Designing a minibinder against an HNH domain-containing protein

The site on this HNH domain-containing protein is built largely from loops, where nonpolar side chains lie among charged groups and exposed backbone. A helical binder must fit this uneven surface and compensate for the water it strips from polar atoms, all while keeping its own fold.

Target sequence: MNEKECRERANEREAGYCALCGLYLPLTLHHRKKRSQGGKWDLTNCVMVCGHGTKGCHGWIENNPNAAEDKGFHVRPWQNPAETPLLYQGRQALLTEEGTVEHVS

Starting binder, 75 residues: MSEIERLLREFERAVEELPSPDDRDMARDMITGALMHALESGGPDSEEQIARTIRQAKEFAERIAEQEEEGSDEQ

Predicted starting complex, target first:
């Protein structure tokens, strides 16, 4: 899918609630795996988080790369985002290509 | 509004448990932004939206604190 479709569907999935903190805030798109490292425009890799630049969860992710990786908001080039759990709004989950969130135990 | 006051005190306690001053500042900025956003979009249940926002911010701060304890801490 292209950037436009991915942004639209990721926005529908998050519905105004940050993928990390779950607060209702203005959101921006974050790639879990960087595009330069093979990250794709798809619903397993792209999430909407609050803030921008150095603010909110976006800023926290950028300023805390190790902790963000532990929470699944940074994915290594050799990892598959579809198989890498993230702390989605306080619960461990897997993102699906269909745009759903599957909670894991 | 003793429920709101109680929730705010619980939030502040959770924030004080965060070891990083930057994380404490972030948590306070995020709750401020979320409260303003909720008030701007508020309806007949604005007090309930405020309480929900404070609970979510507290839970987020607690998860950050827990992750710092549970994460790899050898280096």
């Amino acid at each position: 899918m292209n950037e436009k479709e991915c942004r639209e569907r990721a926005n529908e999935r998050e519905a105004g609630y940050c993928a990390l903190c779950g607060l209702y805030l203005p959101l921006t798109l974050h790639h879990r795996k960087k595009r330069s490292q093979g990250g794709k425009w798809d619903l397993t890799n792209c999430v909407m988080v609050c803030g921008h630049g150095t603010k909110g969860c976006h800023g926290w992710i950028e300023n805390n790369p190790n902790a963000a990786e532990d929470k699944g908001f940074h994915v290594r080039p050799w990892q598959n985002p579809a198989e890498t759990p993230l702390l989605y709004q306080g619960r461990q989950a897997l993102l699906t290509e269909e745009g759903t969130v599957e909670h894991v135990s | 509004m003793s429920e709101i006051e109680r929730l705010l005190r619980e939030f502040e306690r959770a924030v004080e448990e965060l070891p990083s001053p930057d994380d404490r500042d972030m948590a306070r900025d995020m709750i401020t932004g979320a409260l303003m956003h909720a008030l701007e979009s508020g309806g007949p249940d604005s007090e309930e939206q405020i309480a929900r926002t404070i609970r979510q911010a507290k839970e987020f701060a607690e998860r950050i604190a827990e992750q710092e304890e549970e994460g790899s801490d050898e280096q």

All structures and binding effects described here are computed, not measured. Each variant is made from the parent sequence, meaning the best design so far, and substitutions always refer to the binder. The first parent sequence is the starting binder, which has no reliably predicted position on the target.

1. In predicted binding, Ala34Ile/Arg52His/Phe60Val makes the binder inferior to the parent sequence. Position 34 in helix 2 gains bulk, while helix 3 loses a positive charge and a phenyl ring. Isoleucine and valine are β-branched and may destabilize the helices, but neither design docks clearly enough for contacts to explain the result.

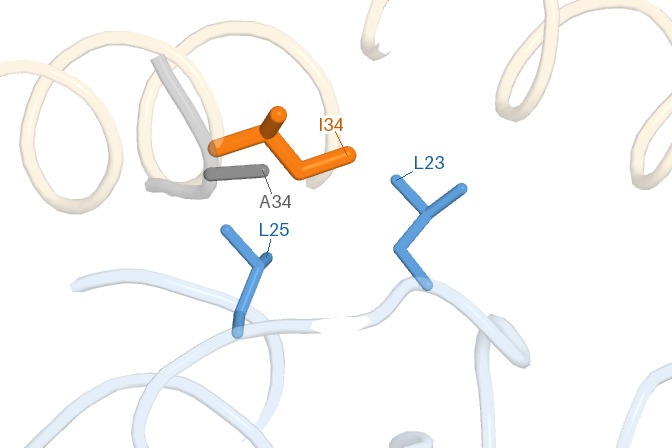
Ala34Ile near target Leu23 and Leu25, with the parent overlaid on the variant's pose, the old side chain gray, the new one orange and target residues blue. In every panel, a dashed line is a polar contact in that particular model; only those that persist from model to model count as bonds in the text.

2. The Met36Glu/Phe60Trp variant is expected to bind less tightly than the parent sequence. Helix 2 trades a flexible nonpolar side chain for a carboxylate, and helix 3 receives a larger aromatic ring. Without a dependable pose, the loss cannot be traced to either substitution.

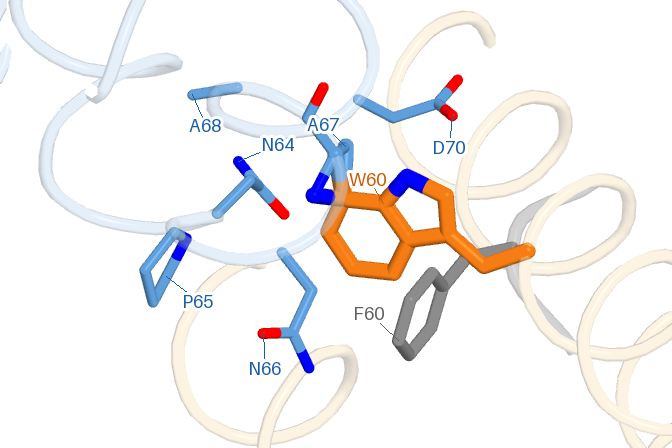
Phe60Trp, overlaid on the variant's pose, near target Asn64, Pro65, Asn66, Ala67, Ala68 and Asp70.

3. For Met26Leu/His37Arg, computed affinity is lower than that of the parent sequence. Both substitutions lie in helix 2, one keeping nonpolar character and the other replacing a ring with a long cation. The binder's placement remains uncertain, so the cause is unknown.

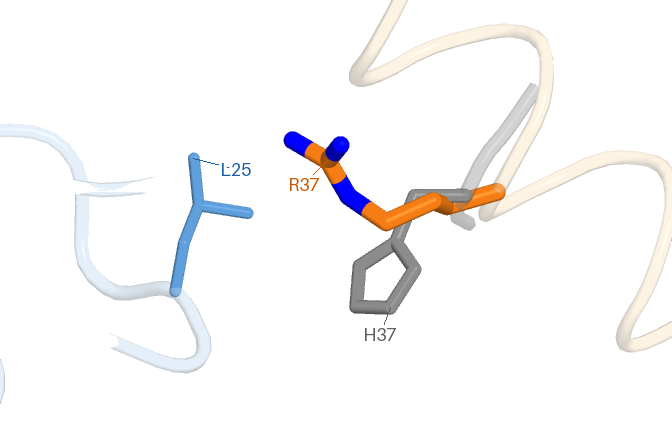
His37Arg, overlaid on the variant's pose, near target Leu25.

4. Asp23Met/Ala34Ile/Arg63Ser is predicted to give a poorer binder than the parent sequence. Helix 2 becomes more hydrophobic and helix 3 loses a positive charge. The added nonpolar surface does not produce a defined interface.

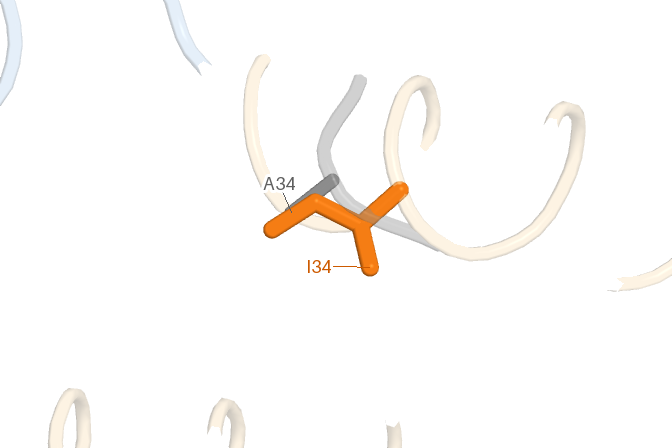
Ala34Ile, overlaid on the variant's pose, with no target residue close enough to draw.

5. As modelled, Asp23Leu/His37Ala/Ala57Pro may well bind less tightly than the parent sequence. Helix 2 loses a carboxylate and an imidazole, while helix 3 gains a proline, which cannot donate a backbone hydrogen bond. A disrupted helix is plausible, though there are no trustworthy contacts to consult.

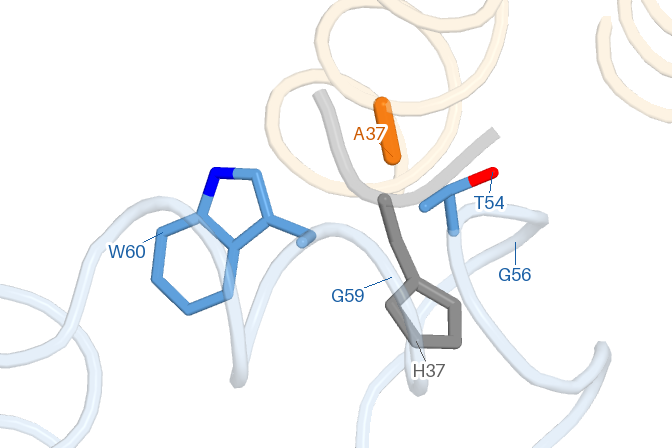
His37Ala, overlaid on the variant's pose, near target Thr54, Gly56, Gly59 and Trp60.

6. For Met26Leu/Gln56Glu, predicted affinity is similar to that of the parent sequence, which is retained. Both substitutions roughly preserve size, although glutamate adds a negative charge to helix 3. The binder still has no settled orientation.

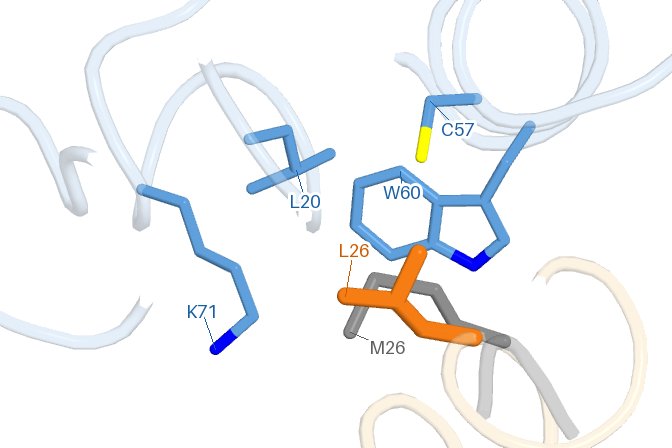
Met26Leu, overlaid on the variant's pose, near target Leu20, Cys57, Trp60 and Lys71.

7. In computed binding, Asp23Lys/Ile64Phe/Gln67Ile leaves the binder inferior to the parent sequence. It reverses a charge in helix 2 and adds hydrophobic surface late in helix 3. The complex is too uncertain to show which matters.

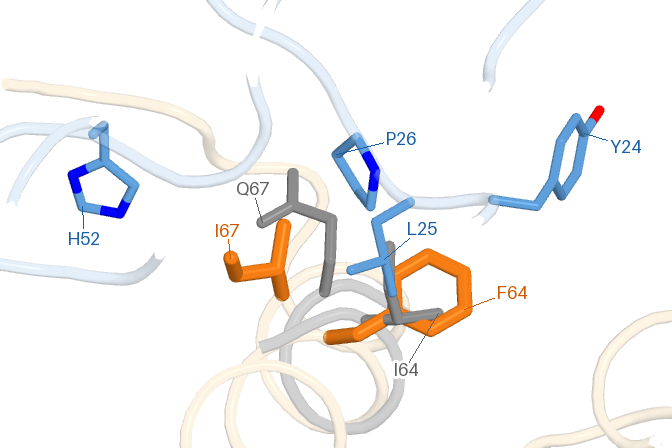
Ile64Phe and Gln67Ile, overlaid on the variant's pose, near target Tyr24, Leu25, Pro26 and His52.

8. Taken alone, Ala34Tyr is expected to weaken binding relative to the parent sequence. This single substitution swaps a methyl group in helix 2 for a bulky phenolic side chain. Together with the two Ala34Ile variants, it suggests limited room here, although no reliable pose confirms a clash.

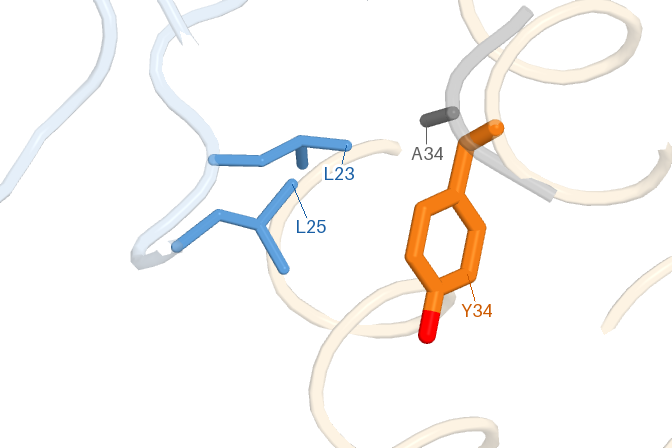
Ala34Tyr, overlaid on the variant's pose, near target Leu23 and Leu25.

9. For Met26Arg/Arg52Ile/Ala57Gly, modelled affinity falls below that of the parent sequence. A positive charge effectively moves from helix 3 to helix 2, and glycine may loosen helix 3. No interface is resolved well enough to explain the loss.

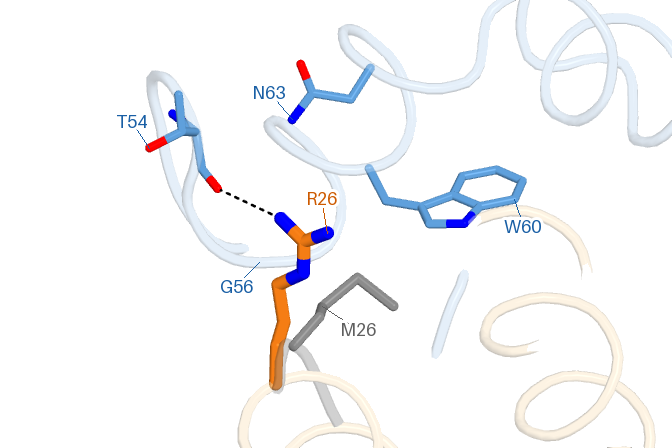
Met26Arg near target Thr54, Gly56, Trp60 and Asn63.

10. Asp23Tyr/Arg52Lys/Gln67Ser is predicted to make the binder worse than the parent sequence. An aromatic ring replaces an acid in helix 2, position 52 keeps its charge, and position 67 shortens. Docking remains ambiguous and offers no explanation, and the starting binder is still the parent sequence.

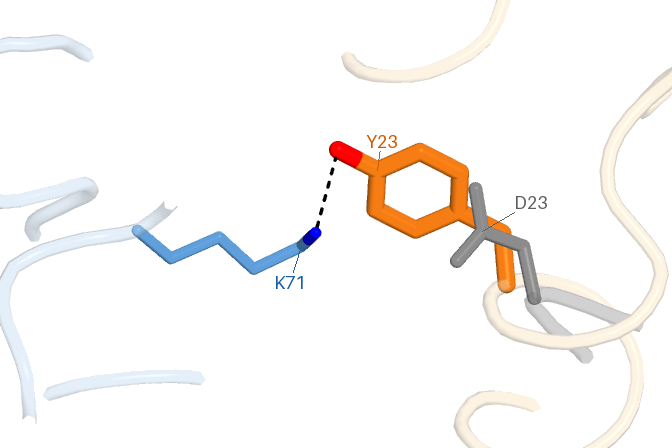
Asp23Tyr, overlaid on the variant's pose, near target Lys71.

11. The Gly33Tyr/Phe60Trp/Glu70Met variant is expected to bind more tightly than the parent sequence. A well-defined complex now appears. In helix 2, Tyr33 supplies a ring where there was no side chain, resting against target Leu25, Gly51, Lys55 and Gly56. In helix 3, binder Trp60 contacts target Cys21 and Gln89 and hydrogen bonds to the backbone of target Leu20, which phenylalanine's ring cannot do. Met70 makes no lasting contact. The two aromatics plausibly anchor one helix each, but no substitution is isolated, and Phe60Trp did not suffice in variant 2. All three are carried forward.

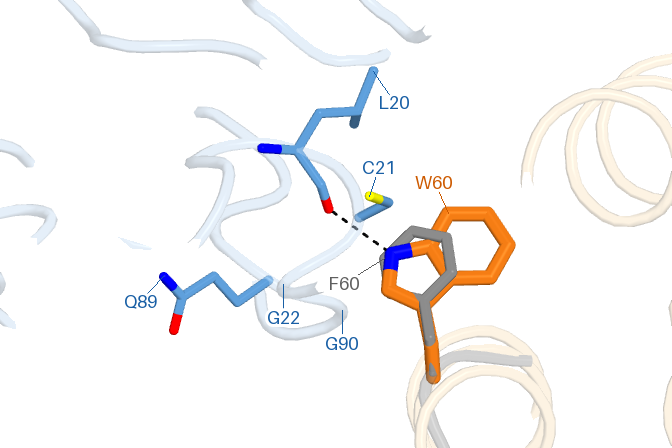
Phe60Trp, overlaid on the variant's pose, near target Leu20, Cys21, Gly22, Gln89 and Gly90.

12. For Asp23Trp/Met26Trp, computed affinity is lower than that of the new parent sequence. In the parent's helix 2, Asp23 forms a salt bridge with target Lys71, and Met26 nestles against target Leu20, Trp60 and Lys71. With the two indoles, the defined pose disappears. Losing the charge pair, crowding a site suited to flexible methionine, or both could be responsible.

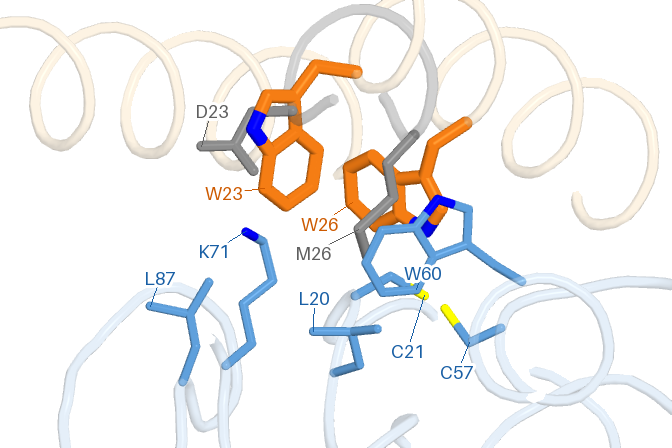
Asp23Trp and Met26Trp near target Leu20, Cys21, Cys57, Trp60, Lys71 and Leu87.

13. In predicted binding, Asp22Tyr/Asp29Val/His37Phe puts the binder on par with the parent sequence. The two helix 2 aspartates only graze the target, whereas Tyr22 lies against target Ala67 and Asp70, and Val29 against target Trp60. Phe37 keeps histidine's contacts with target Leu25 and Pro26 and adds Cys50, Gly51, Lys55 and Gly56. However, the binder shifts: its Met30 changes partners, its Met26 leaves target Leu20, and its Tyr33 exchanges target Leu25 for Gly59. Gains and losses appear to cancel, and the substitutions are not kept.

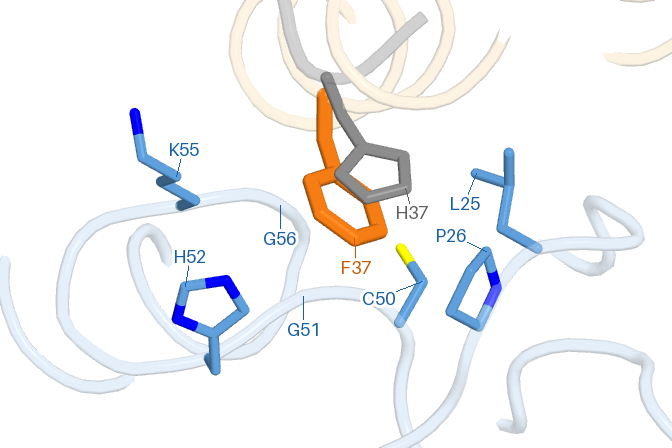
His37Phe, overlaid on the variant's pose, near target Leu25, Pro26, Cys50, Gly51, Lys55 and Gly56.

14. As modelled, Trp60Phe/Gln67Tyr may well bind as tightly as the parent sequence. Binder Phe60 touches target Leu20, Cys21 and Gly90 but lacks the indole's hydrogen bond. Further along helix 3, Gln67 contacts target Arg91 and Gln92 and hydrogen bonds to the latter's backbone, while its replacement, Tyr67, leans on target Leu87 and Gln92. New packing may balance the lost hydrogen bonds. The parent sequence stands.

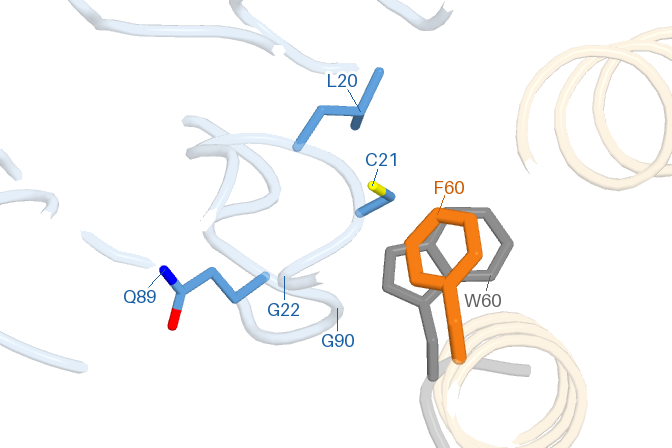
Trp60Phe near target Leu20, Cys21, Gly22, Gln89 and Gly90.

15. For Ala34Glu, predicted affinity is lower than that of the parent sequence. Binder Ala34 sits against target Leu25, and with glutamate the binder no longer docks reliably. A larger, charged group is probably hard to accommodate beside that leucine. A preference for a small side chain also fits the earlier isoleucine and tyrosine variants.

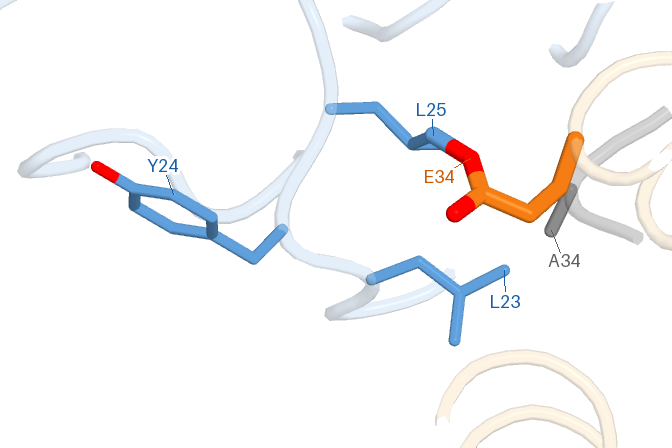
Ala34Glu near target Leu23, Tyr24 and Leu25.

16. In computed binding, Gln67Tyr/Gly71Lys makes the binder far superior to the parent sequence. Tyr67 gives up glutamine's contacts with target Arg91 and Gln92 and meets target Leu87, a suitable nonpolar partner for a ring, while binder Ile64 loses touch with that leucine. Binder Lys71, like the glycine it replaces, has no persistent contact, though it may stabilize the end of helix 3. The contacts alone hardly explain so large a gain. Compared with variant 14, either retaining binder Trp60 or adding the lysine could make the difference. Both substitutions are carried forward.

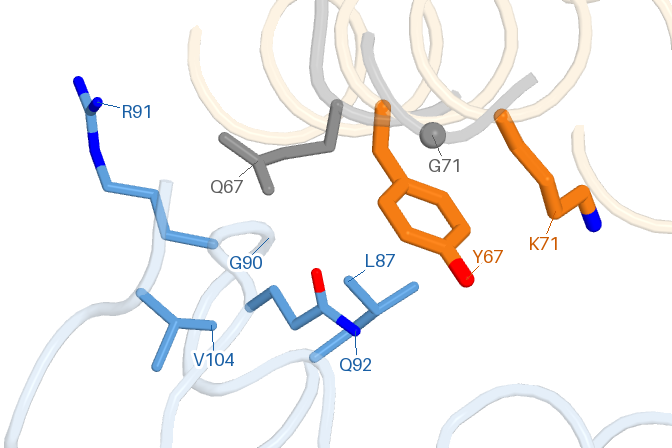
Gln67Tyr and Gly71Lys with target Leu87, Gly90, Arg91, Gln92 and Val104.

17. The Tyr33Thr/Gln56Ile/Arg63Gln variant is expected to bind far less tightly than the parent sequence. No dependable pose survives. Threonine is probably too short to span target Leu25, Gly51, Lys55 and Gly56 as Tyr33 does. Binder Arg63 hydrogen bonds to the backbone of target Gln89 and lies along Gly90 and Arg91, so replacing it risks those contacts even as it removes a like charge near Arg91. Binder Gln56 only brushes the target, which makes the other two substitutions likelier causes, but none is tested separately.

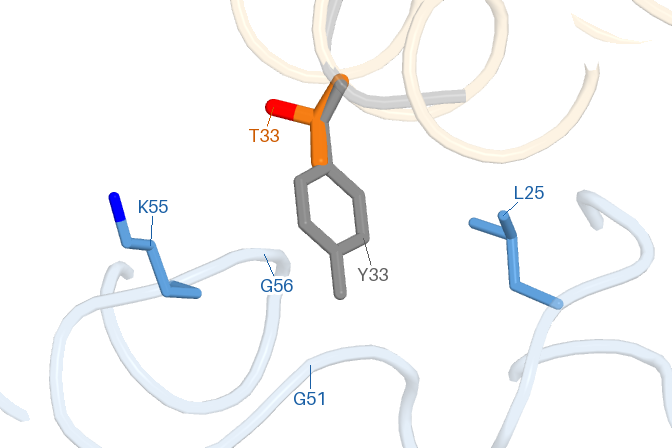
Tyr33Thr, overlaid on the parent's pose, near target Leu25, Gly51, Lys55 and Gly56.

18. For Gln56Arg, predicted affinity is higher than that of the parent sequence. Glutamine in helix 3 merely skims target Tyr17, Gly22, Leu23 and Tyr24. Arginine lies against target Tyr17 and hydrogen bonds to the backbone of Gly22, while binder Met70 gains contact with target Ser105. The improvement belongs to this one substitution, probably because arginine reaches further than the glutamine, glutamate or isoleucine seen here and ends in a flat group rich in hydrogen bond donors. It is kept.

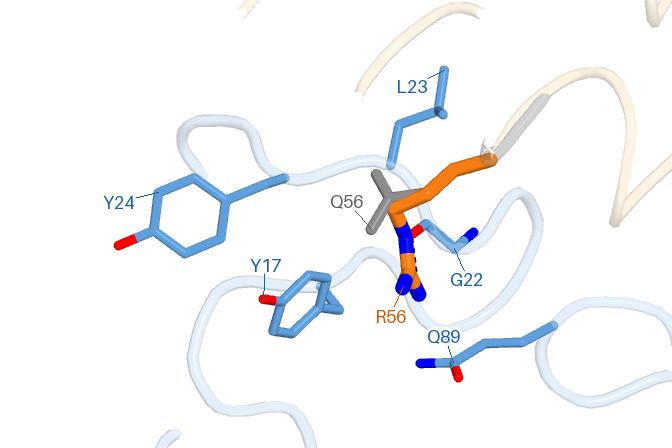
Gln56Arg near target Tyr17, Gly22, Leu23, Tyr24 and Gln89.

The best design carries Gly33Tyr/Gln56Arg/Phe60Trp/Gln67Tyr/Glu70Met/Gly71Lys. It has a confidently modelled interface and is predicted to bind far better than the starting binder.

Final sequence: MSEIERLLREFERAVEELPSPDDRDMARDMITYALMHALESGGPDSEEQIARTIRRAKEWAERIAEYEEMKSDEQ

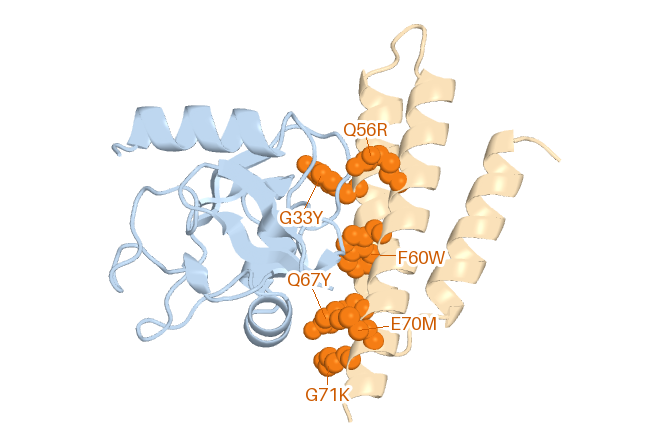
The whole final complex, with the target pale blue, the binder pale orange and side chains that differ from the start shown as orange spheres.

The predictions favor a binder that lays two helices across the target's loops, combining aromatic packing with hydrogen bonds to exposed backbone. On helix 2, they favor a large aromatic at position 33, over target Leu25, Gly51, Lys55 and Gly56, beside a small alanine at 34. An acid at 23 pairs with target Lys71, and a flexible nonpolar side chain at 26 meets target Leu20 and Trp60. Binder Met30 and His37 complete this face.

On helix 3, the favored residues are arginine at 56, tryptophan at 60 and arginine at 63, which hydrogen bond to the backbone of target Gly22, Leu20 and Gln89, respectively. Tyrosine at 67 covers target Leu87, with its predicted benefit seen alongside binder Trp60 and Lys71. Only positions 34 and 56 are tested singly, so the other preferences are less certain. The predictions argue against bulk or negative charge at 34, paired tryptophans at 23 and 26, and shortening 33 and 63 together. They also suggest that extra contacts bring little when they displace existing ones.